The target is a methyltransferase domain protein from Nocardiopsis.

Target sequence: MAVHETGAARSYGMISELYADFAAGAFEADPLGRSMIDVLAKSVAASGGGPVLDAGCGPGHVTAYLRGSGVEAFGVDLSEGLVELARTRHGGIRFEVGDIGALEVEGGSLAGVVSNYSIIHSPPERLAVIMAEFARVLAPEGYLMVAFQSHEDPGAGVETFDHQVAMAYRYGVDHVLAEAAAVGLVEQARLVMAPGLDARRGFSQAHLLLRKAGASL

Starting binder sequence: MFDYVTKMMKARNDEEMLYKVMREFKEEMSYLLKNMSDEEVMKYLGLDPRELEFMKKLVELVKKDLEEQ

All structures and outcomes here are computed predictions, not measurements.

## Variant 1

Introduced into the starting binder, E to Q at position 51 and L to D at position 58 are a large setback for predicted binding. In the parent, these helix 4 residues rest against target F22 and target I15 and L18, respectively. The variant has no reliable pose, but burying aspartate among hydrophobic side chains is a plausible cause.

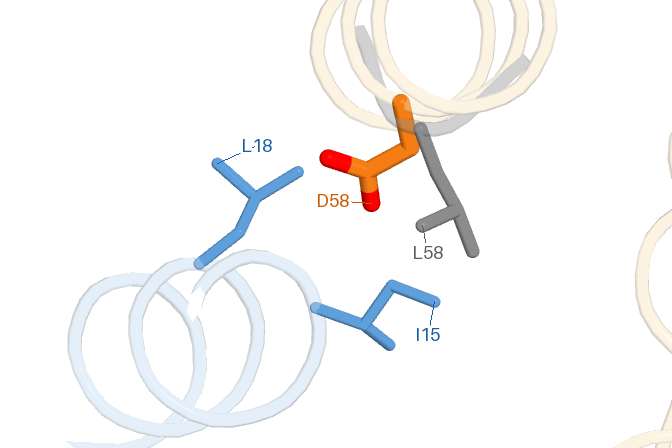
L to D at position 58 near target I15 and L18, overlaid on the parent's pose, with the old side chain gray, the new one orange and target residues blue. The close-ups each come from a single predicted structure, whose polar contacts are dashed; the text follows the consensus of the predictions, so the two can differ.

## Variant 2

With D to S at position 48 and E to K at position 51, predicted binding stays put. Loop position 48 trades a marginal contact with target R201 for equally faint ones with D198 and A199. Binder K51 still lies against target F22, and the nearby like charge of R200 appears tolerated.

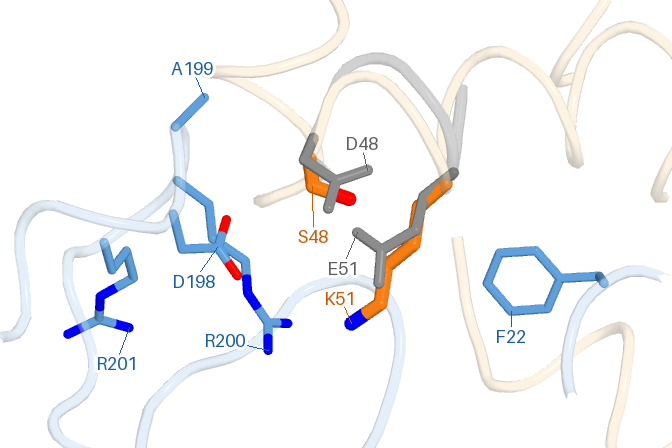
D to S at position 48 and E to K at position 51, with target F22 and D198 to R201.

## Variant 3

Carrying M to F at position 22 and E to W at position 51, the binder is predicted to bind far more weakly than the parent. Position 22, in helix 2, still meets target S11 and I15, while W51 adds target Y19 to its F22 contact. Binder F2 leaves target F22 for I120 and H121, suggesting that the added bulk disturbs the fit.

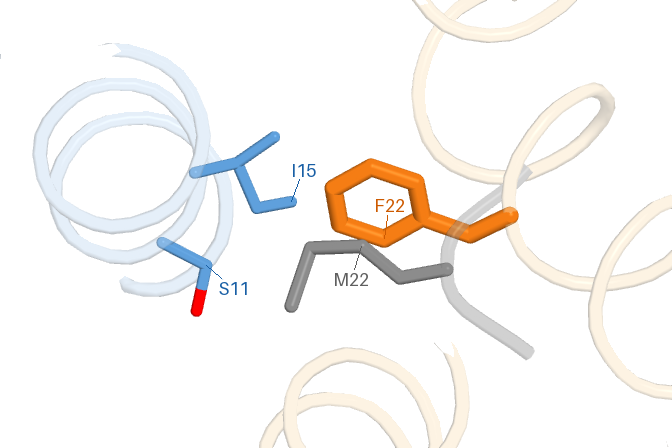
M to F at position 22, with target S11 and I15.

## Variant 4

Given R to Q at position 50 and L to T at position 61, expected binding is essentially unaltered. Binder Q50 keeps target A26 but loses F22, and T61 only grazes target M14 and L18. These helix 4 contacts may be dispensable, or offset by a new hydrogen bond from binder Y19 to target S11.

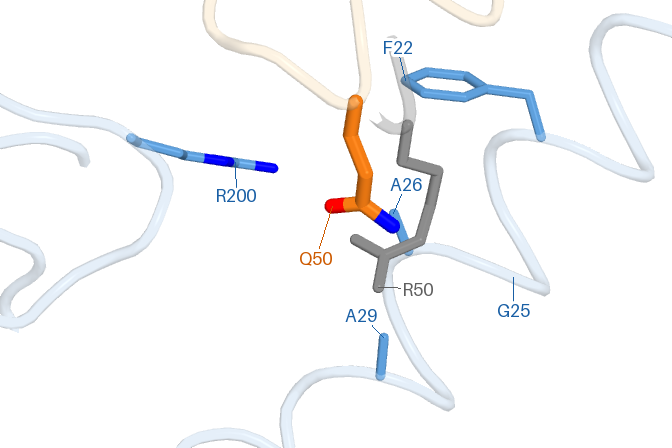
R to Q at position 50, with target F22, G25, A26, A29 and R200.

## Variant 5

Replacing Y to F at position 19 and D to E at position 65 preserves predicted binding. Without its hydroxyl, binder position 19 loses a hydrogen bond to the target A8 backbone. Binder E65 keeps the bond to target S11, gives up M14 and gains a salt bridge with R10, so losses and gains may cancel.

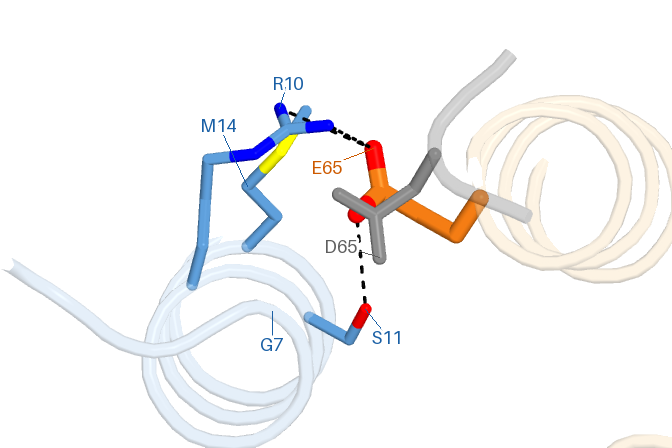
D to E at position 65, with target G7, R10, S11 and M14.

## Variant 6

Together, M to L at position 22 and D to E at position 48 are neutral for predicted binding. Binder L22 retains target I15 but not S11. E48, replacing an aspartate that hardly reached the target, contacts Q149 and hydrogen-bonds to Q205, without evident net benefit.

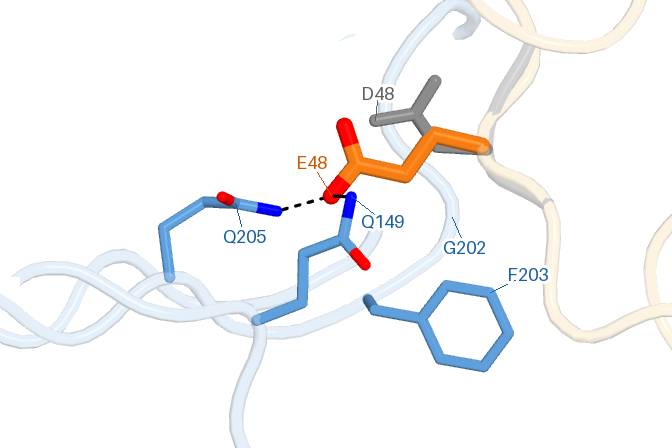
D to E at position 48 near target Q149 and Q205, with the parent overlaid on the new pose.

## Variant 7

With D to N at position 48 and D to L at position 65, predicted binding goes up. Binder N48 has no lasting target contact. Position 65 gives up its hydrogen bond to target S11 and its M14 contact, and instead packs against S11 and I15. Binder L61 now reaches I15 too. Extended hydrophobic packing is the likely gain, although neither replacement is tested alone. This variant becomes the parent.

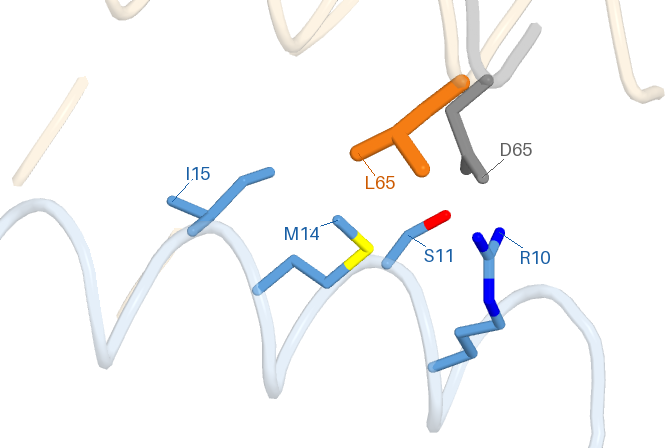
D to L at position 65, with target R10, S11, M14 and I15.

## Variant 8

With N to R at position 48 and L to I at position 61, the binder is predicted to bind more weakly than the parent. Position 48 stays clear of the target, while I61 keeps target L18 but loses M14 and I15. That loss may matter, though threonine was tolerated here in the earlier parent, so the cause is uncertain.

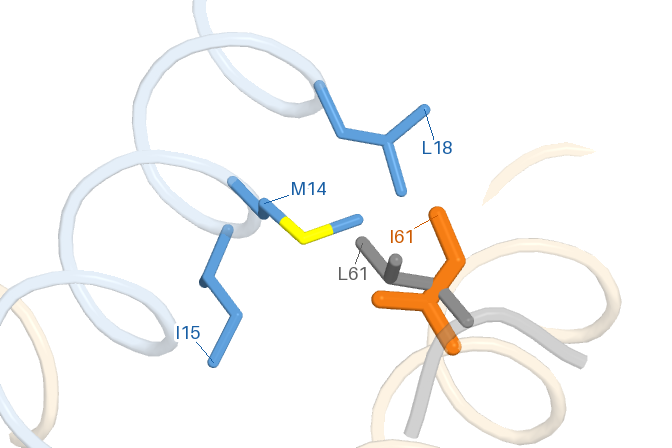
L to I at position 61, with target M14, I15 and L18.

## Variant 9

Given M to L at position 9 and E to W at position 68, expected binding is about the same. In helix 1, L9 stays hydrophobic and keeps target S16, trading packing on Y12 and I15 for Y19, L82 and a backbone hydrogen bond to Y12. Binder W68 loses the salt bridge with target R10, which therefore seems nonessential.

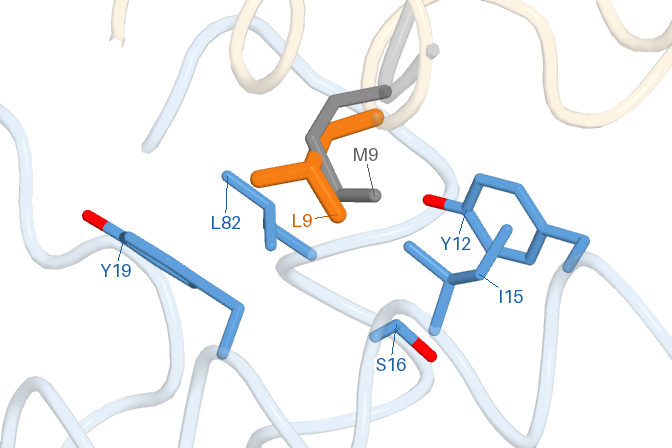
M to L at position 9, with target Y12, I15, S16, Y19 and L82.

## Variant 10

Replacing E to I at position 15 and F to M at position 54 diminishes predicted binding. Binder position 15 keeps target A8 and adds E5. M54 touches the same target L18, Y19 and F22 as before, but binder K57 and L58 lose target L18. The flat, rigid phenylalanine may organize this patch better than flexible methionine.

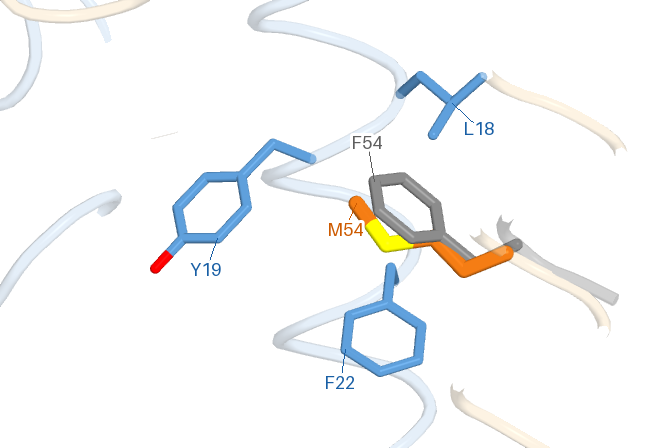
F to M at position 54, with target L18, Y19 and F22.

## Variant 11

The pairing of M to W at position 42 and L to T at position 65 is a large setback for predicted binding. Neither residue at position 42, in helix 3, holds a target contact. T65 hydrogen-bonds to target S11 but loses I15, and binder M22 loses both. Weakened packing around I15 may contribute, but polar residues were viable at position 65 earlier, and tryptophan could also disturb the binder's fold.

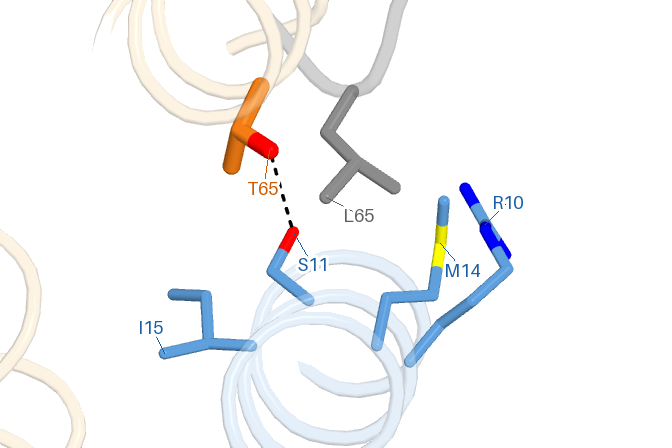
L to T at position 65, with target R10, S11, M14 and I15.

## Variant 12

With V to E at position 5 and L to I at position 58, predicted binding falls sharply. Binder E5 stays against target Y19 and adds a hydrogen bond, but brings charge to an aromatic surface. I58 keeps target L18 and loses I15, as does binder M9. Either the charge or isoleucine's different branching could be responsible.

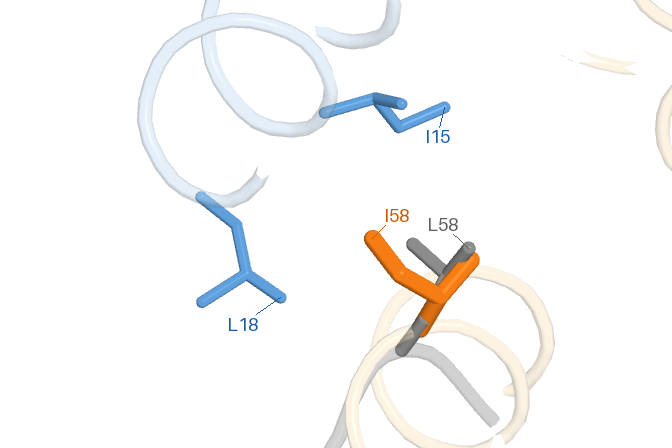
L to I at position 58, with target I15 and L18.

## Variant 13

Carrying K to M at position 10 and K to R at position 43, the binder is predicted to bind more strongly than the parent. Neither lysine had a stable target contact. M10 now packs against target loop residues L78 and S79, while R43 only brushes target R200. New hydrogen bonds link the binder M9 backbone to target Y12 and S79, and binder N13 to target E80. The gain probably comes from anchoring helix 1 in this region. This variant becomes the parent.

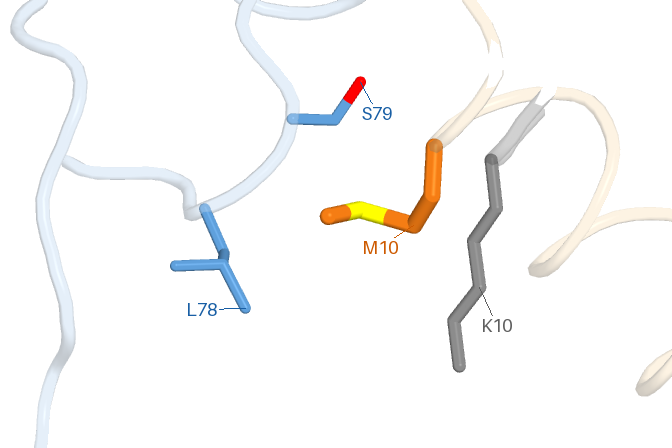
K to M at position 10, with target L78 and S79.

## Variant 14

Given M to R at position 9 and L to R at position 58, expected binding is greatly diminished. The pose changes: R9 leaves target Y12, I15, S16 and L82 for Y117 and I120, and R58 leaves target I15 and L18 for F22 and the D21 backbone. The original, largely hydrophobic sites probably cannot accommodate long, charged side chains.

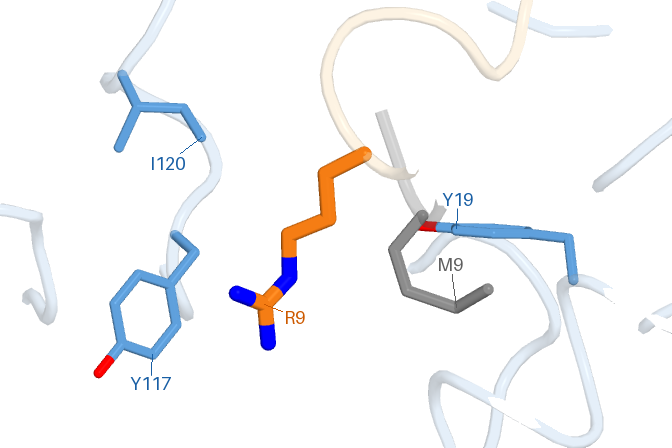
M to R at position 9, with target Y19, Y117 and I120 and the parent overlaid on the new pose.

## Variant 15

Replacing D to E at position 3 and E to K at position 15 preserves predicted binding. Binder E3 keeps target A166 and exchanges V165 for H163. K15 rests on target A8 as glutamate did, suggesting that the sign of this charge matters little.

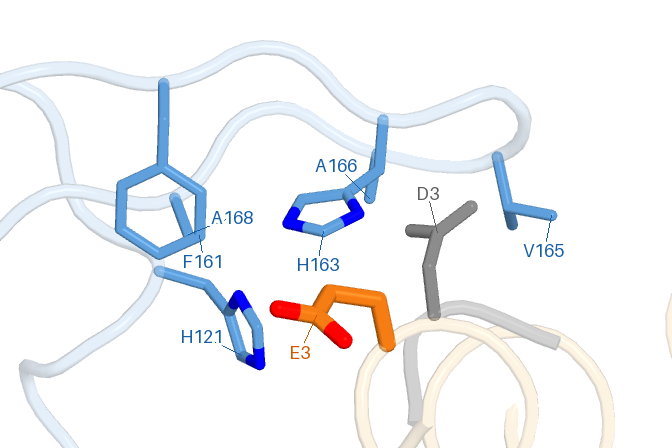
D to E at position 3, with target H163, V165 and A166.

## Final design

Variant 13 is the best overall, with a confidently modelled interface and far better predicted binding than the start. It carries K to M at position 10, K to R at position 43, D to N at position 48 and D to L at position 65.

Final binder sequence: MFDYVTKMMMARNDEEMLYKVMREFKEEMSYLLKNMSDEEVMRYLGLNPRELEFMKKLVELVKKLLEEQ

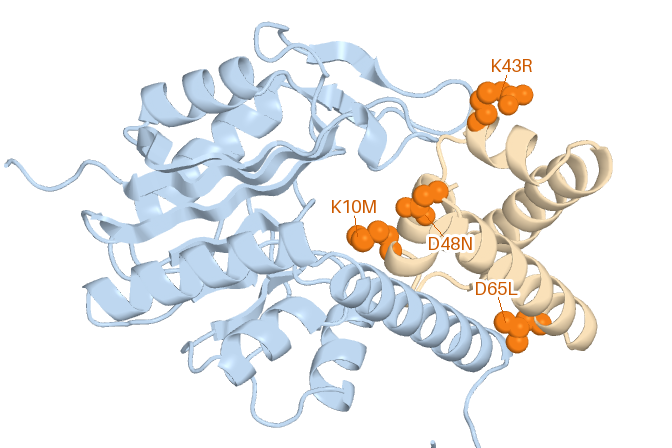
The final complex, with the target pale blue, the binder pale orange and the replaced side chains as orange spheres.

## What the target wants

The predictions favor hydrophobic coverage of the target helix bearing M14, I15, L18, Y19 and F22. Binder helix 4 supplies phenylalanine at position 54 and leucines at 58, 61 and 65, supported by binder V5, M8, M9 and M22. Methionine at position 10 extends the interface to target L78 and S79. Leucine appears acceptable at positions 9 and 22, and binder positions 3, 50 and 68 appear permissive, as do charge reversals at 15 and 51.

Because replacements come in pairs, individual contributions remain inferred. The predictions disfavor charge at positions 5, 9 and 58, aromatic bulk at 22, 42 and 51, and loss of the ring at 54. They also disfavor swapping the parent's leucines for beta-branched residues at 58, 61 and 65, and an added hydrogen bond does not appear to make up for lost packing on target I15.